# Side-chain swaps in a nanobody against acyl carrier protein

The target was acyl carrier protein: MDLNLKKMTQLETEIVNFFKSSTGLRDIGLDTNIGNEKYKIFDLDAENLMETFFKKYNIDYSNFTVSKYFIYPNYSWRSLVFIRLFFDKVEYPLKPALTIKHLIEVAMRKKWFDPS

The starting nanobody, numbered sequentially along its chain, was: QVQLQESGGGLVQPGGSLRLSCAASGFTVRIYGMSWVRQAPGEGREWVSYISPGRGSTYYADSVKGRFTIARDNVKNTLYLLMDSLKSDDTAVYYCARLNITLRGNRLVVQFDVWGQGTQVTVSS

This is the structural model for those sequences.
Amino acid sequence: MDLNLKKMTQLETEIVNFFKSSTGLRDIGLDTNIGNEKYKIFDLDAENLMETFFKKYNIDYSNFTVSKYFIYPNYSWRSLVFIRLFFDKVEYPLKPALTIKHLIEVAMRKKWFDPS
Amino acid sequence: QVQLQESGGGLVQPGGSLRLSCAASGFTVRIYGMSWVRQAPGEGREWVSYISPGRGSTYYADSVKGRFTIARDNVKNTLYLLMDSLKSDDTAVYYCARLNITLRGNRLVVQFDVWGQGTQVTVSS
Repeated sequence: MDLNLKKMTQLETEIVNFFKSSTGLRDIGLDTNIGNEKYKIFDLDAENLMETFFKKYNIDYSNFTVSKYFIYPNYSWRSLVFIRLFFDKVEYPLKPALTIKHLIEVAMRKKWFDPS
Repeated sequence: QVQLQESGGGLVQPGGSLRLSCAASGFTVRIYGMSWVRQAPGEGREWVSYISPGRGSTYYADSVKGRFTIARDNVKNTLYLLMDSLKSDDTAVYYCARLNITLRGNRLVVQFDVWGQGTQVTVSS
């Protein structure tokens, strides 16, 4: 087996396992959209998850915007969003997918870039 | 039937401790975000604490940080609020609430869609 292919397969396994243990979800695979609403990962939980991932793999994430892929209220309006949730519902547009496969590529490159 | 029922409130002296419970039925508490919210007489609702789904990251309002602990028992399907060093300002009705995110049409809807009836906490000398 090619040594470079073995290293890539090990990285894929490590990153899949990172997201499984960080979220407690069992059905994580390469095509999983980690921002899917069924996982209910949003706000500070989404920010903490992604920051932990980026730091663990020494990724430059200065161009990463959590609100593009997760429900994440604008930070200056956070208290207003919580007030609104107690009296009403809050609606957001659908978010672009953020797949584990893409995050593996980001980890190999050590720098965030948007999925195609 | 989806329900939340709080218990464990009561009268305590300043500096005392209480543990509030929120028993969930009709759904699995692990897979939702869960929150504690309180309302003192004549005041608006104040968010107290939140625990995220799954492994459960925890978050607290500044007014309770270091004194209150949110926890979840997935076997008993129950949410807890452990309150220490209670002050008169903590006097309120305490509610638990389930946070849900659903897809309706092409929009994501975020709301607290299940609320308990509340439990009274009174801190008085």

All structures described here were computer models, and all binding outcomes were predicted from them rather than measured.

## The CDR3 loop

The first step put valine in place of Leu103, a residue of the binder's CDR3 loop that rested against the target's Leu94. With this swap, the binder was predicted to outbind the starting design. Val103 kept the contact with Leu94 and also met the target's Glu37, while the binder's Leu108 gained a contact with target Pro93. The shorter side chain may have let this part of the loop settle closer. This variant became the template, the best design so far and the basis for further swaps.

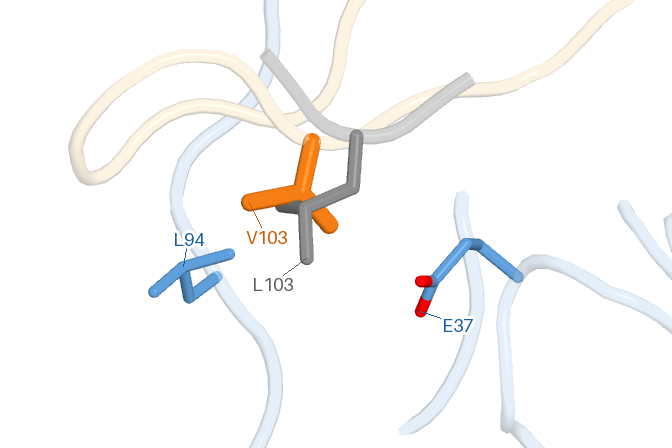
Valine (orange) in place of Leu103 (gray), with the target's Glu37 and Leu94 in blue. Dashes in these pictures mark polar contacts in a single prediction; the text follows the consensus of the predictions, so the two can differ.

The next step put aspartate in place of Val109, which lay against the target's Lys89. In this variant, the binder's predicted hold was far weaker than the template's, and the swap was dropped. No reliable bound structure emerged. An acid beside a lysine can look attractive, but the binder's flanking residues, Leu108 and Val110, made backbone hydrogen bonds to a target strand. Valine favors that extended shape, and aspartate probably supported it poorly.

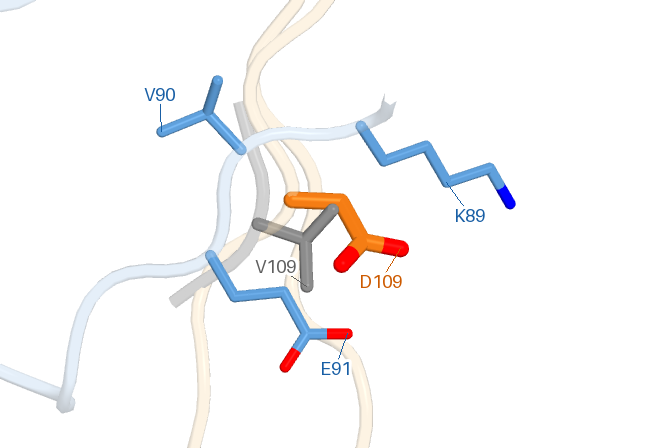
Aspartate in place of Val109, with the target's Lys89, Val90 and Glu91.

Tryptophan was then tried in place of Asn100, which only grazed the target's Lys40. The predicted result was far worse, so the template stood. The model could not place this binder with confidence. A residue with little target contact may still shape its loop, and a bulky indole ring may not have fitted.

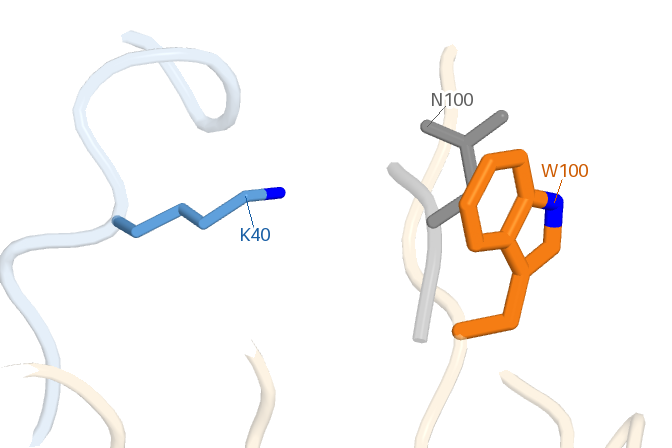
Tryptophan in place of Asn100, with the target's Lys40.

Next came isoleucine in place of Phe112, whose ring sat against Phe82, Leu85 and Phe86 on a target helix. With isoleucine there, the binder was predicted to fall far short of the template, and phenylalanine stayed. The variant's binding position was uncertain. Both residues are hydrophobic, so this patch probably needed the reach and flat face of an aromatic ring.

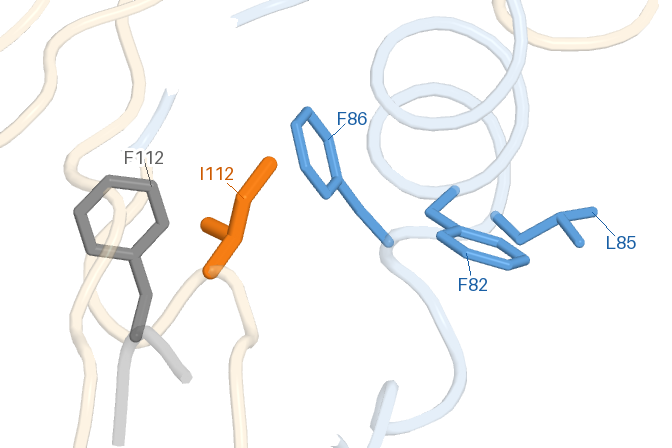
Isoleucine in place of Phe112, with the target's Phe82, Leu85 and Phe86.

## CDR2 and its neighboring loops

In CDR2, methionine went in place of Tyr50, which in the template touched the target's Phe82. The variant's computed hold was much weaker, and it was set aside. There was no dependable complex to inspect, but a flexible methionine plausibly could not replace a rigid ring bearing a hydrogen-bonding hydroxyl.

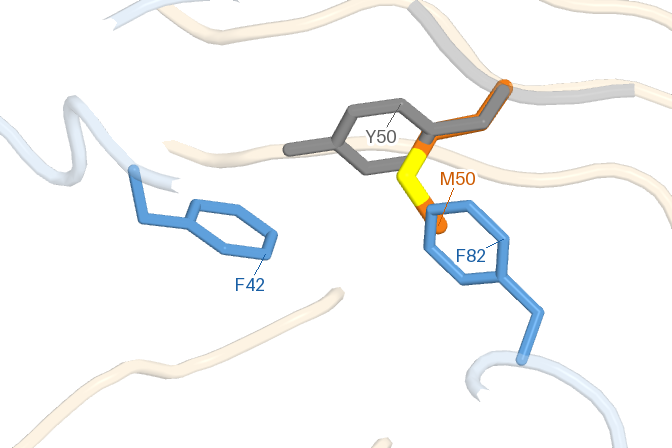
Methionine in place of Tyr50, overlaid on the template's pose, with the target's Phe42 and Phe82.

The following step put histidine in place of Ser52, which formed a hydrogen bond with the target's Asp45. The prediction came out far worse than for the template, so serine was kept. The model found no convincing arrangement for the pair. Histidine can form hydrogen bonds too, but its ring may have been too large for the space beside Asp45.

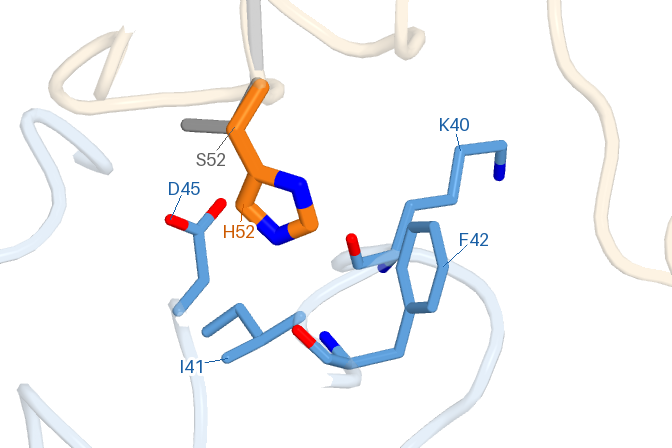
Histidine in place of Ser52, overlaid on the template's pose, with the target's Lys40, Ile41, Phe42 and Asp45.

Back in CDR3, leucine was tried in place of Ile101, which nestled among the target's Glu37, Lys40, Phe42 and Ile71. With leucine, the binder was expected to underperform the template by a wide margin, and the swap was discarded. Its new contacts could not be assigned reliably. These side chains are isomers that branch at different carbons, which suggested that the site depended on shape as well as hydrophobicity.

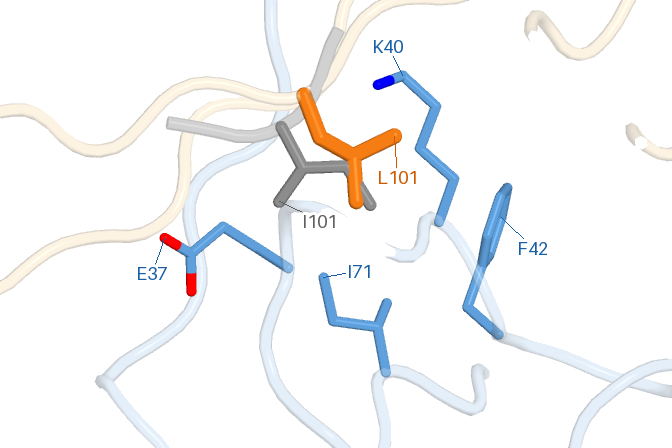
Leucine in place of Ile101, with the target's Glu37, Lys40, Phe42 and Ile71.

Glycine then went in place of Arg55 in CDR2. The arginine leaned on the target's Ser22 and Thr23, and its backbone hydrogen-bonded to that of Thr23. In the glycine variant, the modelled hold was weaker, leaving the template as it was. Gly55 made no lasting contact with the target, and the binder's Tyr59 stopped packing against target Asp45. Removing the side chain probably cost contact surface and may also have loosened the loop.

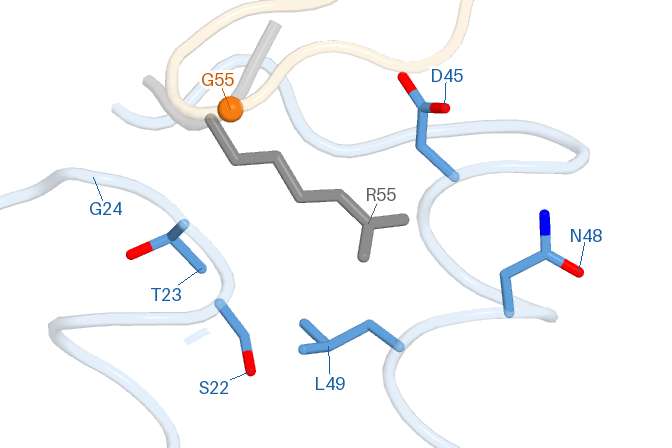
Glycine in place of Arg55, with the target's Ser22, Thr23, Gly24, Asp45, Asn48 and Leu49.

Another step put methionine in place of Leu108 in CDR3. This leucine touched the target's Glu37, Ile71 and the stretch from Tyr92 to Lys95, and shared a backbone hydrogen bond with Tyr92. The computed verdict was far worse, and leucine remained. No trustworthy pose was obtained. The unbranched, more mobile methionine may have filled this site less snugly and so unsettled the backbone pairing.

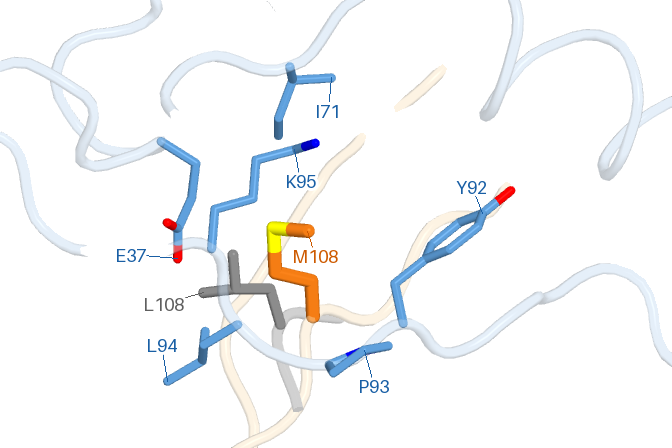
Methionine in place of Leu108, with the target's Glu37, Ile71 and Tyr92 through Lys95.

In CDR1, valine was tried in place of Tyr32, which lay against the target's Lys40. With this swap, the binder was predicted to trail the template badly, so tyrosine was retained. The model left the binder's position unresolved. An aromatic ring can cover a lysine's hydrocarbon chain and attract its charged tip, and valine was probably too short to offer a substitute.

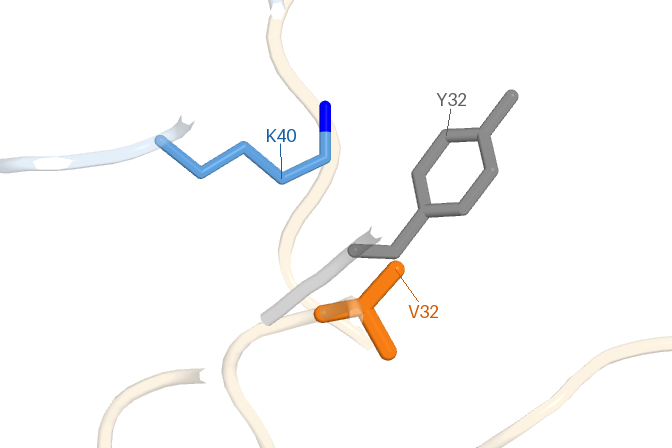
Valine in place of Tyr32, with the target's Lys40.

The next swap was aspartate in place of Ser52, the CDR2 hydrogen-bond partner of the target's Asp45. This variant's predicted hold was weaker than the template's, and it was not carried forward. The binder shifted on the target, leaving Asp52 in only faint contact with target Asn74 and Trp77. The binder's Trp47 traded target Phe82 for Trp77, and its Arg30 lost a hydrogen bond to the backbone of target Gly24 while moving away from the like charge of target Arg26. Repulsion between Asp52 and Asp45 may have driven the shift. Together with the histidine result, this suggested that position 52 suited a small, uncharged residue.

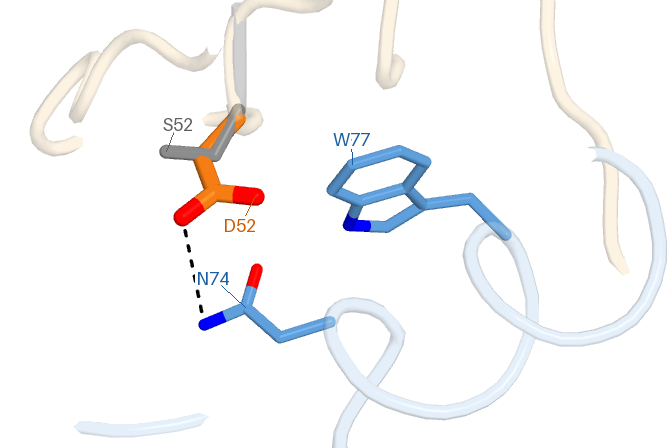
Aspartate in place of Ser52, with the template overlaid on the new pose and the target's Asn74 and Trp77 drawn.

## CDR3 along the target's strand

Histidine went in place of Val109, the residue resting on the target's Lys89. The predicted outcome was far worse, and the template kept its valine. The complex could not be modelled with any certainty. Since histidine and aspartate differ in charge and size yet fared alike, the likelier cause was the loss of valine, whose branching near the backbone favors a strand.

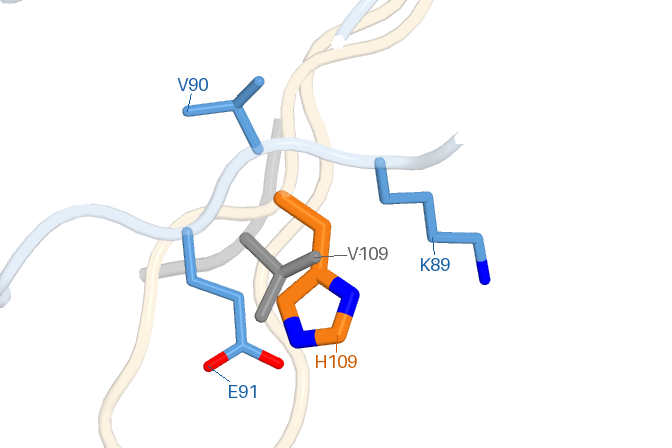
Histidine in place of Val109, with the target's Lys89, Val90 and Glu91.

Isoleucine was then put in place of Asn106, which just brushed the target's Pro93 and Leu94. With isoleucine, the binder was expected to bind far less well than the template, and the swap was dropped. No credible pose resulted, and such light contacts did not explain the loss. Asparagine can adopt turn conformations that isoleucine resists, so the loop's shape may have suffered.

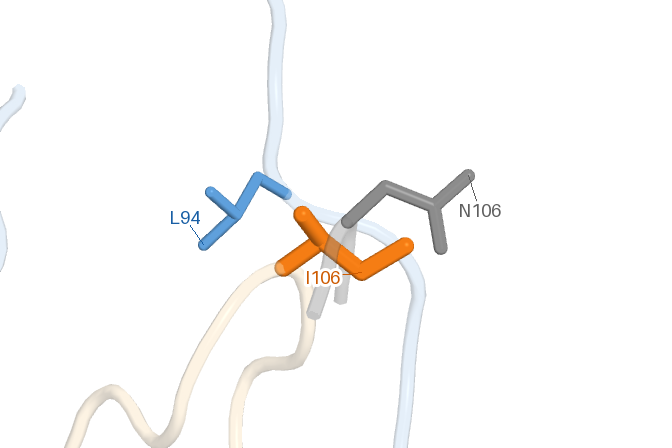
Isoleucine in place of Asn106, with the target's Leu94.

## CDR1 and CDR2 around target residues 40 to 45

The next step put glutamate in place of Ser57 in CDR2, which hydrogen-bonded to the target's Asp45. In this variant, the predicted hold was stronger, and it became the template, carrying Val103 along. Glu57 itself scarcely reached Asp45. The binder's Ser52 now packed against that aspartate, while its Tyr59 lost a hydrogen bond to it. These contacts did not readily explain the gain, especially as the swap placed one acid near another.

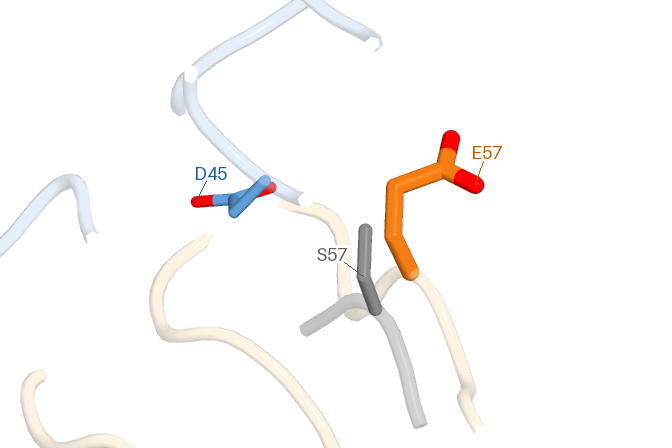
Glutamate in place of Ser57, with the target's Asp45.

In CDR1, isoleucine went in place of Gly33, which had no consistent contact with the target. The prediction was better than for the template, and Ile33 joined Val103 and Glu57 in a new one. The added side chain pressed against the target's Lys40 and Phe42. The binder's Tyr50 gained a hydrogen bond to target Asp43, and its Tyr59 exchanged a bond to the backbone of target Asp45 for one to the side chain. Isoleucine probably filled a gap over the target loop, which may have helped align the nearby polar groups.

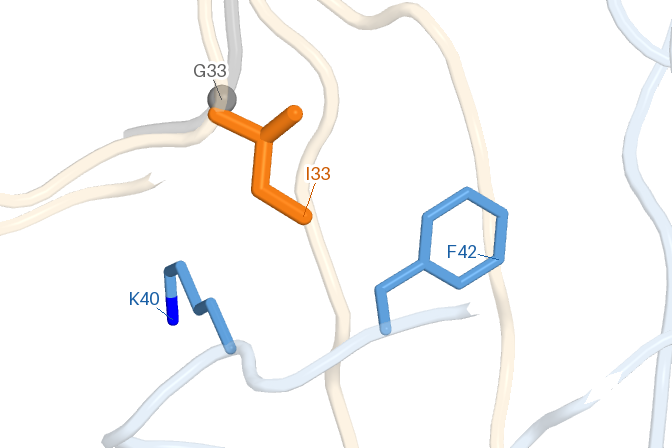
Isoleucine in place of Gly33, with the target's Lys40 and Phe42.

Glycine was tried in place of Tyr50, which by now hydrogen-bonded to the target's Asp43 and to the backbone of its Phe42 and Leu44. With glycine there, the binder was predicted to fall well below the template, which stayed unchanged. No secure binding position was found. Like methionine, glycine lacked both ring and hydroxyl, so either feature could have accounted for the large loss.

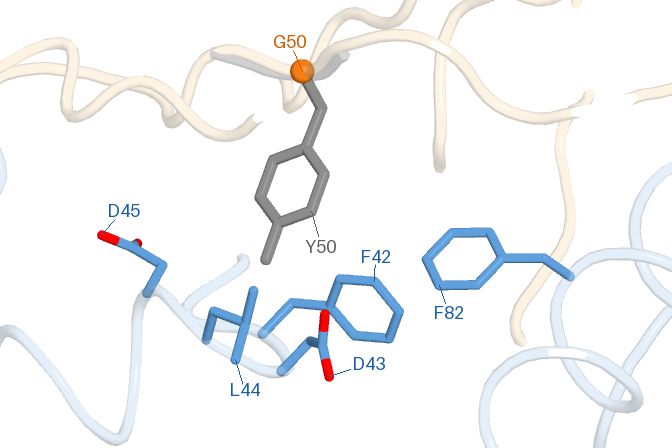
Glycine in place of Tyr50, overlaid on the template's pose, with the target's Phe42, Asp43, Leu44, Asp45 and Phe82.

Tyrosine then went in place of Arg55, which in this template touched and hydrogen-bonded to the target's Ser22. The variant's computed hold was far weaker, and arginine was kept. Tyr55 lay against the target's Asp45 and Asn48 instead. In the binder's framework, Val37 and Arg45 lost their packing against target Phe86, Arg45 met target Phe87, and Trp47 left target Phe82. Both tyrosine and glycine gave up the contact with Ser22, and the disturbed framework packing may explain why tyrosine cost more.

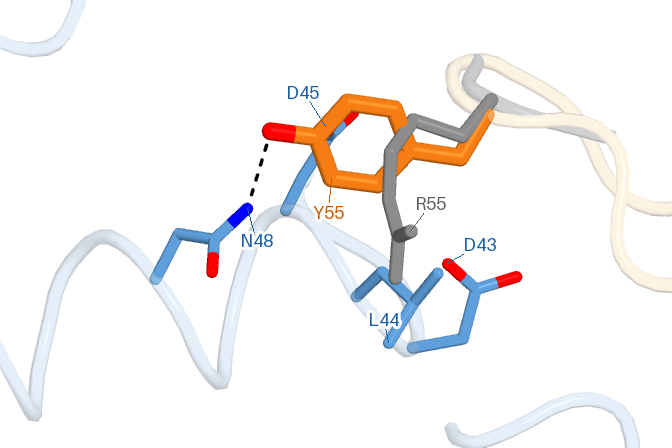
Tyrosine in place of Arg55, with the template overlaid on the new pose and the target's Asp43, Leu44, Asp45 and Asn48 drawn.

## The whole interface

The best design of the series carried isoleucine in place of Gly33, glutamate in place of Ser57 and valine in place of Leu103. It was predicted to bind far better than the start, and its interface was modelled with confidence.

Its sequence was: QVQLQESGGGLVQPGGSLRLSCAASGFTVRIYIMSWVRQAPGEGREWVSYISPGRGETYYADSVKGRFTIARDNVKNTLYLLMDSLKSDDTAVYYCARLNITVRGNRLVVQFDVWGQGTQVTVSS

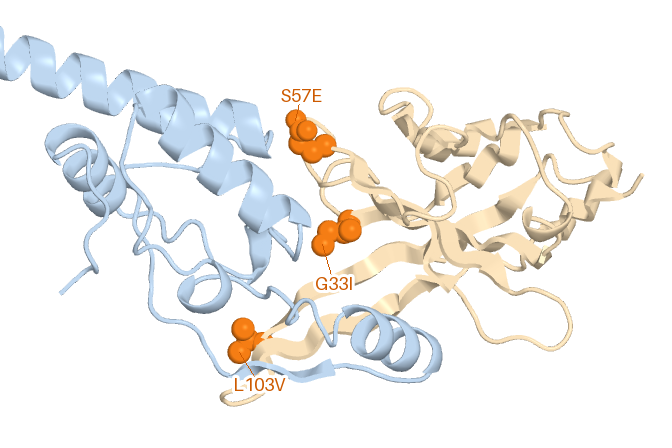
The final complex, with the target pale blue, the binder pale orange and the side chains that differ from the start as orange spheres.

Over the target loop bearing Lys40 and Phe42, the predictions favored close hydrophobic packing, with an aromatic ring at binder position 32 and isoleucines at 33 and 101. Along the target strand from Val90 to Pro93, they favored backbone pairing through the binder's Leu108 and Val110, with valine between them and a compact valine nearby at 103. The target helix bearing Phe82, Leu85 and Phe86 suited an aromatic residue at binder position 112, backed by the framework's Val37, Trp47 and Trp115. Around the target's Asp43 and Asp45, the preferred binder had hydrogen-bonding tyrosines at 50 and 59, a small neutral serine at 52 and, for unclear reasons, glutamate at 57, while its Arg55 reached target Ser22.

The predictions argued against removing the rings at binder positions 32, 50 and 112, putting bulk or negative charge at 52, and replacing the asparagines at 100 and 106 with large hydrophobic residues. Even conservative swaps at 101 and 108 were strongly disfavored, so at those closely packed positions side-chain shape appeared to matter as much as chemical class.